# A nanobody against a DUF3052 family protein

The binder covers a largely helical surface on a DUF3052 family protein from Actinomycetes, where hydrophobic side chains lie among polar groups and neighboring loops. The nanobody meets it with its three binding loops, CDR1, CDR2 and CDR3.

Target sequence: MVVQELGWDDDVDDDVRAAIEEQIGADLVDEESDEIVDVVLLWWREEDGDLVDALISAIGPLADNGVVWVCSPKTGRDGHVEPSEIAEAAPTVGLSQTSNVAVGEQWAGARLVAPKTVKSKR

Starting nanobody: QVQLVESGGGLVQAGGSLRLSCAASGRTSGINYVGWFRQAPGKERESVAAIVIKLDAIHYADSVKGRFTISRDNSKNTVYLQMNSLKPEDTAVYYCAAVDIYNNPPGKPDYYWGQGTQVTVSS

A model of the two together, with the target as the first chain:
């Protein structure tokens, strides 16, 4: 499994990063990698720009059935992004949010995937 | 190393229709996103419609939903924008833009842009 990390800055959760690397048995690939990746891990703050642009960039190297994780600061932190903003951005690039979980103590993670046969009415 | 050529712009009366084409050439196998953008004088460029080829997904700006249709010819490297029920507010230079996986900086895609085609809707 290849995991690419985007949006790294010194505010990211190093314990989460280390746990992911241990689980996959490899270092995270960085933004300069040209590899095809199974997962994109995106650390995203409100001031980082246009989330839709970031998602377009993230899906480029993404393998078939790949996943994008958007990690944003929790409520109350600088750069907080409401979970609903992420859920509204995902369909604009053809992704659906399947879960929202805590990522360490200070981040929330939204899991975005390409829908296969899922209909919104259900 | 992708070139985009727009066509189909022009002058049309309000309520009329136009069909824009965006033909891609060069190394097109890596293109995974094609979008239509527009820029009116004194305004910032805005997204109008897009197709994410890799995910087979289509998106429209709220201002054009129900009036504009983006489509792709699967046998060609051409994306279309059918613009119906045109309004004077739709007057702008329309650009197509593409992102490919080989020239895709993280966090902000490096778009290939066409030269633009003028659409003018008279009242």

All structures and binding outcomes here are computed, and none is measured in a laboratory. Residues are numbered sequentially along each chain, without an antibody numbering scheme. Each mutant is made from, and compared with, the template: the best nanobody so far.

## Leu55Tyr

Leu55 in CDR2 rests against the target's Ile59, Gly94 and Leu95. What does tyrosine do here?

Prediction: The mutant is far more likely to bind, by the model, and becomes the template. Tyr55 keeps those contacts and reaches target Ala114 and Pro115, while binder Val52 gains contact with Ile59. The ring probably covers more of this nonpolar patch.

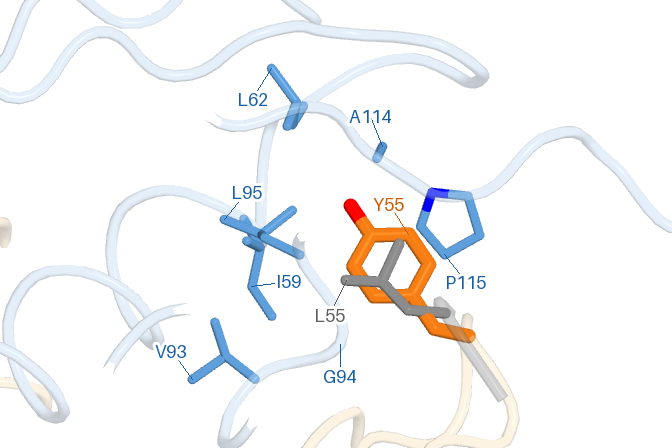
Leu55Tyr, with the old side chain gray, the new one orange, and target residues including Ile59, Leu95 and Pro115 blue. Dashes in these pictures mark polar contacts in a single prediction; only those that persist from model to model count as bonds in the text.

## Gly107Ala

Gly107 in CDR3 only grazes target Asp53, Ala54 and Ser57. Does adding a methyl group matter?

Prediction: The score is about level, and the template stays. Alanine brushes the same residues plus target Trp44 and Asp50, apparently too lightly to count.

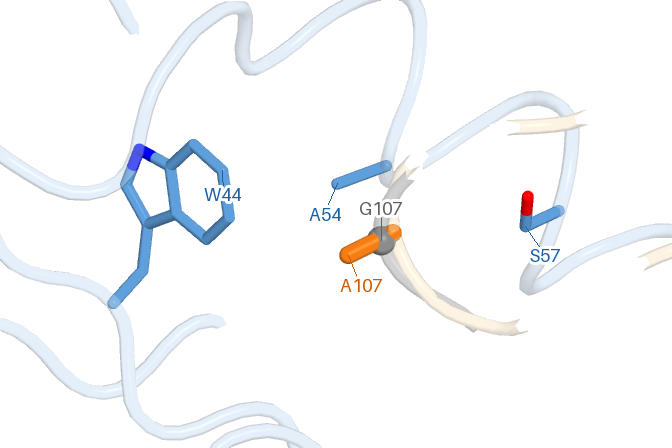
Gly107Ala beside target Trp44, Ala54 and Ser57.

## Pro109Thr

Pro109 in CDR3 lies against Asp53 and Ile56 on a target helix. How does threonine compare?

Prediction: It is a large predicted loss. Threonine touches Asp53 and hydrogen-bonds to its backbone but loses Ile56, and binder Asn104 no longer packs against target Ser57. Proline's ring may both supply a nonpolar contact and hold the loop in shape.

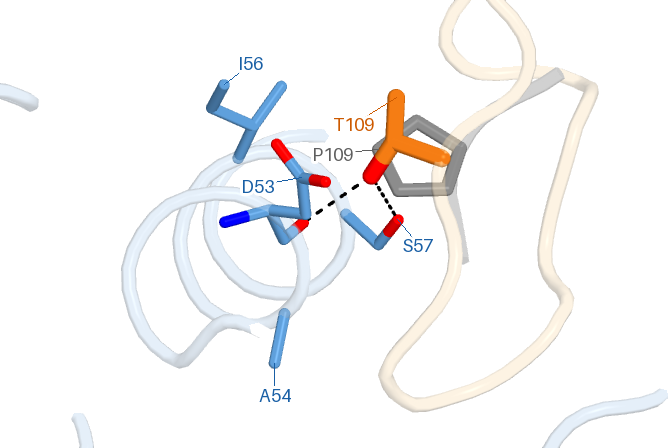
Pro109Thr with target Asp53, Ile56 and Ser57.

## Lys54Tyr

Lys54 in CDR2 hydrogen-bonds to the target backbone at Ile59, Gly60 and Leu62. What follows when tyrosine takes its place?

Prediction: The calculation strongly disfavors it, so lysine stays. The model cannot place the tyrosine reliably, leaving the cause uncertain. A bulky, rigid ring may fit poorly against this stretch of backbone.

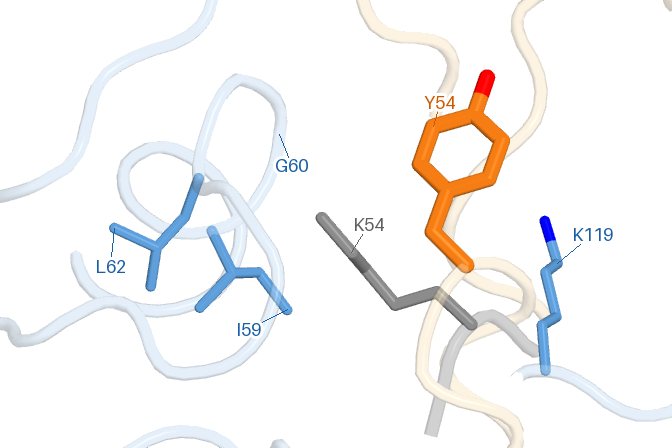
Lys54Tyr near target Ile59, Gly60, Leu62 and Lys119.

## His59Val

His59 in CDR2 leans on target Thr92. How does the smaller, nonpolar valine fare?

Prediction: This mutant is far inferior by the score and is dropped. Valine still touches Thr92. Binder Lys54 gains packing against target Ile59 as Val52 loses it, and the binder's Lys108 backbone bonds to target Ser57. These shifts do not explain so large a loss.

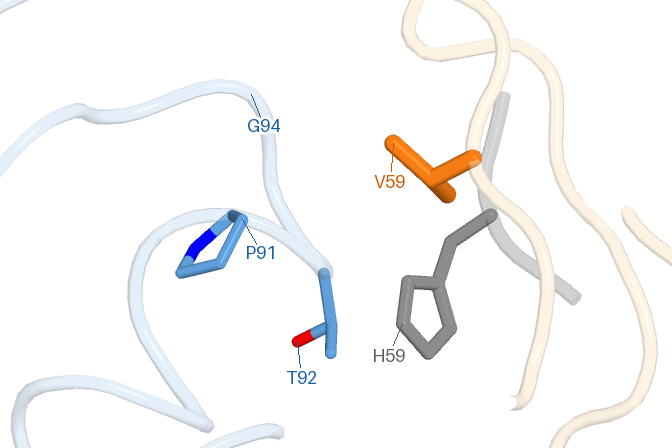
His59Val beside target Pro91, Thr92 and Gly94.

## Pro109Tyr

The template's Pro109 still contacts target Asp53 and Ile56. What happens with an aromatic ring in place of proline's?

Prediction: The substitution is predicted to be very harmful. Tyrosine has no well-defined placement, and may be too large while also lacking proline's restraint on the backbone.

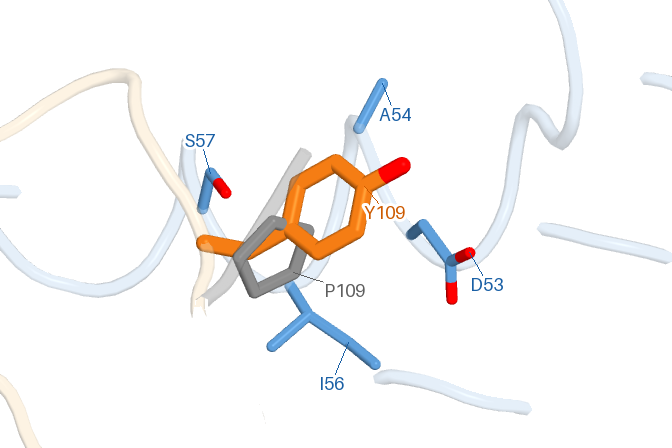
Pro109Tyr with target Asp53, Ala54, Ile56 and Ser57.

## Pro109Ser

Serine is small and polar. How does it serve where Pro109 meets target Asp53 and Ile56?

Prediction: The mutant is much less likely to bind, by the model, and proline remains. Serine's position is uncertain. With small, branched and aromatic replacements all losing, proline's particular shape probably matters more than size alone.

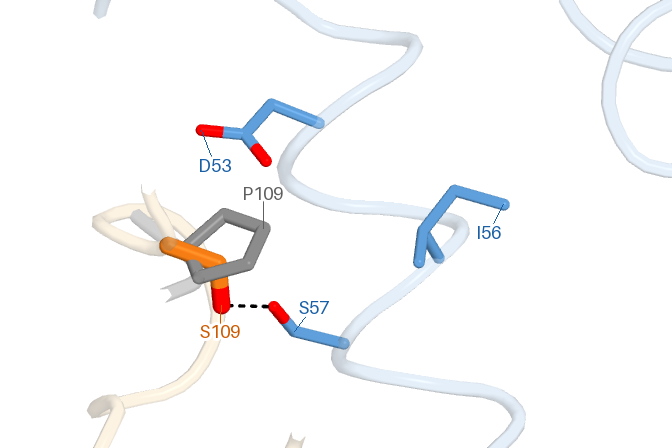
Pro109Ser near target Asp53, Ile56 and Ser57.

## Gly107Arg

Gly107 makes only glancing contact with target Asp53, Ala54 and Ser57. What does a long, positively charged side chain change?

Prediction: Arginine is favored by the calculation and joins the template. It lies against target Leu6, Gly7 and Leu42, forms a salt bridge with Glu31, and makes a backbone-to-backbone hydrogen bond with Ala54. The gain plausibly comes from engaging a surface that glycine leaves open.

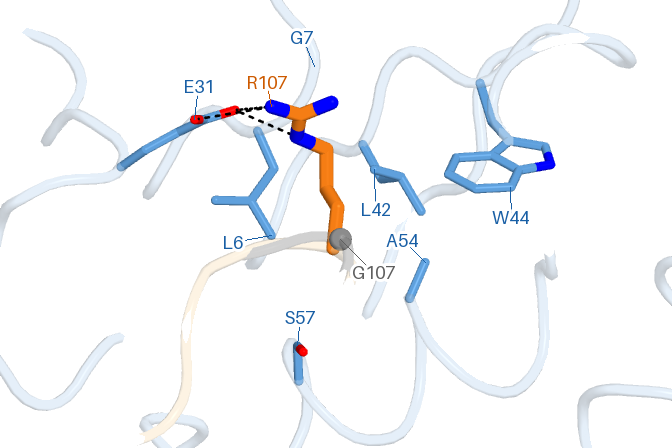
Gly107Arg among target Leu6, Gly7, Glu31, Leu42 and Ala54.

## Arg107Thr

Arg107 now engages target Leu6, Gly7, Glu31, Leu42 and Ala54. How does a short, uncharged threonine compare?

Prediction: The exchange is predicted to be harmless, and the template keeps arginine. Threonine retains Leu6 and the Ala54 bond, packs against target Trp44 and Ala54, and bonds through its backbone to Ser57. The salt bridge thus seems dispensable when other contacts stand in.

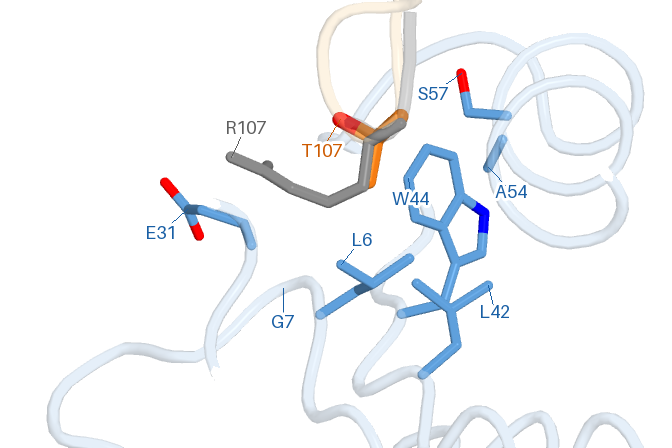
Arg107Thr among target Leu6, Glu31, Trp44, Ala54 and Ser57.

## Asn32Phe

Asn32 in CDR1 just skims target Ile59. What is the effect of phenylalanine?

Prediction: It is a predicted gain and is carried forward. The ring settles against target Ile56, Ile59 and Gly60. A hydrophobic side chain probably suits this helical face better than a polar amide, which is costly to remove from water.

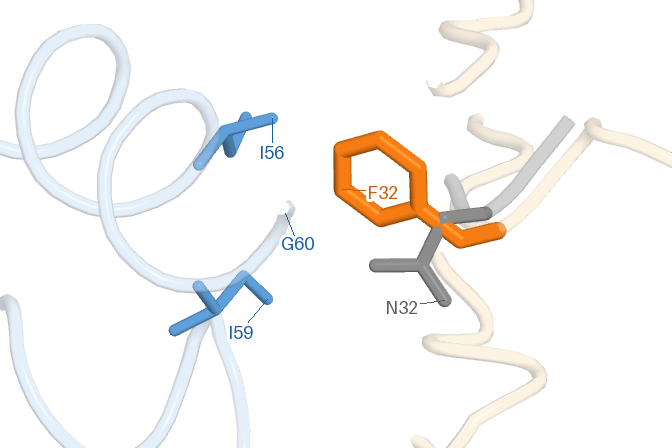
Asn32Phe with target Ile56, Ile59 and Gly60.

## Pro105Arg

Pro105 in CDR3 hydrogen-bonds through its backbone to target Ser57. Does arginine alter the outlook?

Prediction: The mutant is about as likely to bind, by the model, and is not adopted. The bond persists, presumably because it needs no particular side chain.

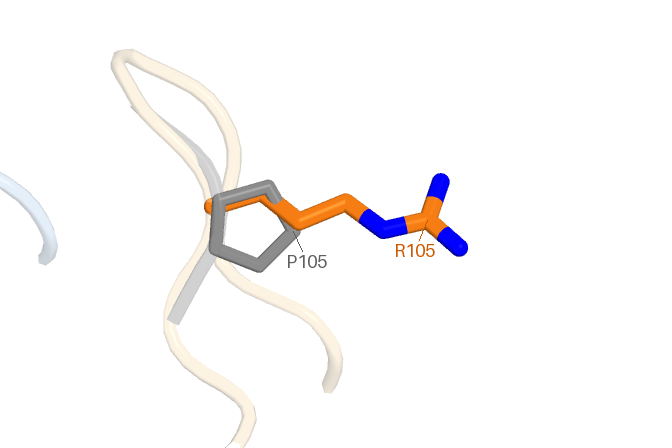
Pro105Arg, with no target residue close enough to be drawn.

## Lys108Arg

Lys108 in CDR3 also bonds to target Ser57 through its backbone. What comes of swapping one positive residue for another?

Prediction: The calculation has no real preference, so lysine stays. Arginine keeps both the charge and the backbone bond, which likely accounts for the tie.

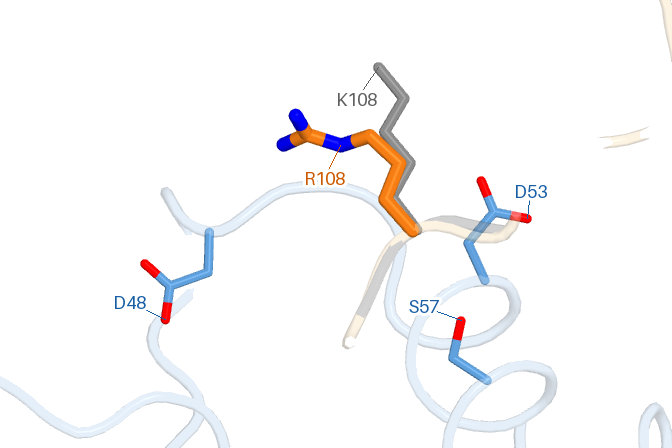
Lys108Arg near target Asp48, Asp53 and Ser57.

## Ile58Thr

Ile58 in CDR2 has no lasting contact with the target. Does the more polar threonine make a difference?

Prediction: The score hardly moves, and the template is unchanged. Threonine makes no stable contact either, suggesting that this position lies outside the interface.

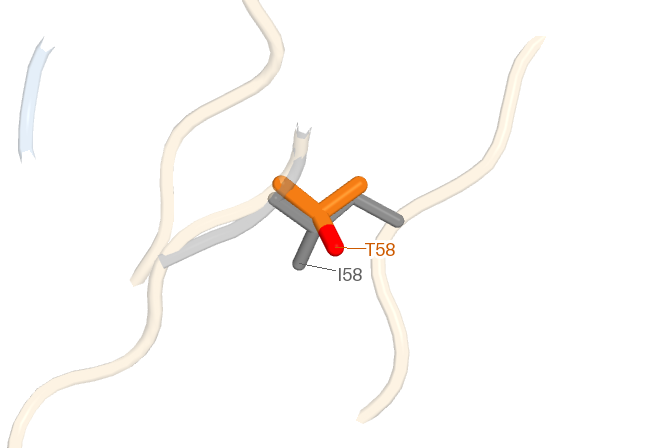
Ile58Thr, with no target residue within drawing range.

## Tyr33Phe

Tyr33 in CDR1 sits against target Ile56. What does removing its hydroxyl do?

Prediction: The substitution is predicted to be harmless but is not kept. Phenylalanine holds the Ile56 contact, and binder Val52 picks up target Ile59. The ring appears to be enough for this packing.

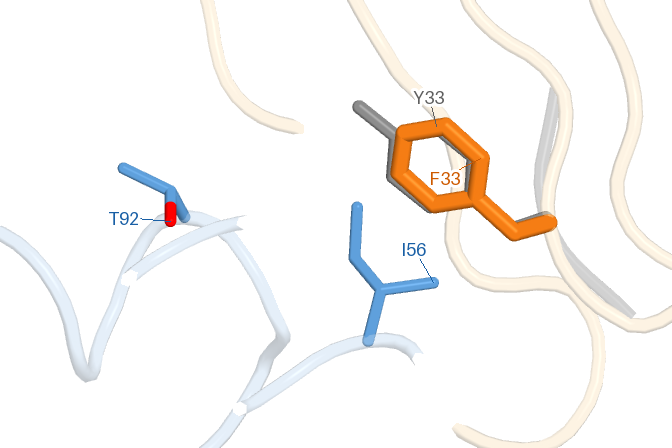
Tyr33Phe beside target Ile56 and Thr92.

## Asn103Asp

Asn103 in CDR3 makes no consistent target contact. How is a negative charge received here?

Prediction: There is no clear predicted gain or loss, and asparagine remains. Aspartate likewise finds no steady partner. Binder Val52 and Ile101 gain contacts with target Ile59 and Gly60, respectively, without evident benefit.

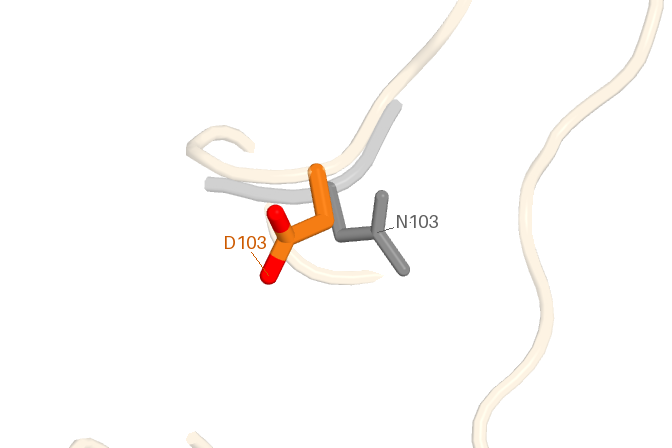
Asn103Asp, with no target residue near enough to show.

## Lys54Val

Lys54 still bonds to the backbone of target Ile59, Gly60 and Leu62. What happens with a compact valine?

Prediction: The two are about equal by the score, and the template stands. Valine gives up those bonds but forms a backbone-to-backbone bond with target Val118, while binder Tyr55 gains target Thr117. These contacts may compensate, so losing lysine's bonds is unlikely to be the whole explanation for Lys54Tyr.

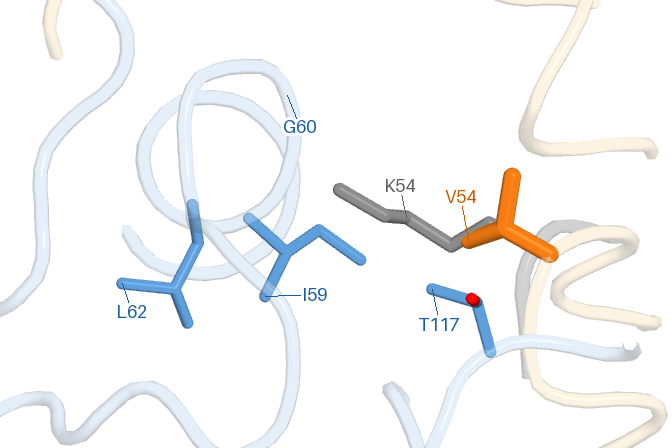
Lys54Val near target Ile59, Gly60, Leu62 and Thr117.

## Leu55Tyr, Gly107Arg and Asn32Phe together

The best design carries these three substitutions. It is far superior to the starting nanobody by the score, and its interface is modelled with confidence.

Final nanobody: QVQLVESGGGLVQAGGSLRLSCAASGRTSGIFYVGWFRQAPGKERESVAAIVIKYDAIHYADSVKGRFTISRDNSKNTVYLQMNSLKPEDTAVYYCAAVDIYNNPPRKPDYYWGQGTQVTVSS

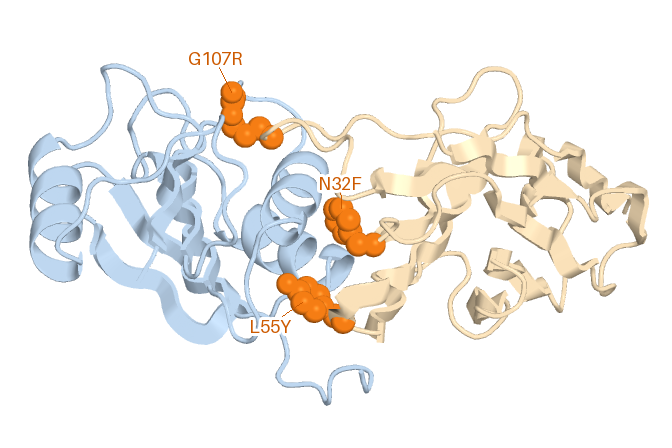
The whole final complex, with the target pale blue, the binder pale orange, and the Phe32, Tyr55 and Arg107 side chains as orange spheres.

## What this target wants from a binder

The predictions favor broad nonpolar coverage around target Ile56 and Ile59. On the binder, that means phenylalanine at 32, either tyrosine or phenylalanine at 33, and tyrosine at 55, which extends to target Ala114 and Pro115. Position 107 does best with a side chain that reaches target Leu6: arginine and threonine both serve, whereas alanine adds little.

In CDR3, the calculation strongly prefers proline at 109, against target Asp53 and Ile56. Around it, binder Asn104 and Tyr111, neither of them varied, hydrogen-bond to target Ser57 and Asp53, respectively. Binder positions 105 and 108 reach Ser57 through their backbones, and each tolerates arginine.

The predictions argue against threonine, serine or tyrosine at binder position 109, valine in place of His59, and tyrosine at 54, where either lysine or a compact valine is accepted.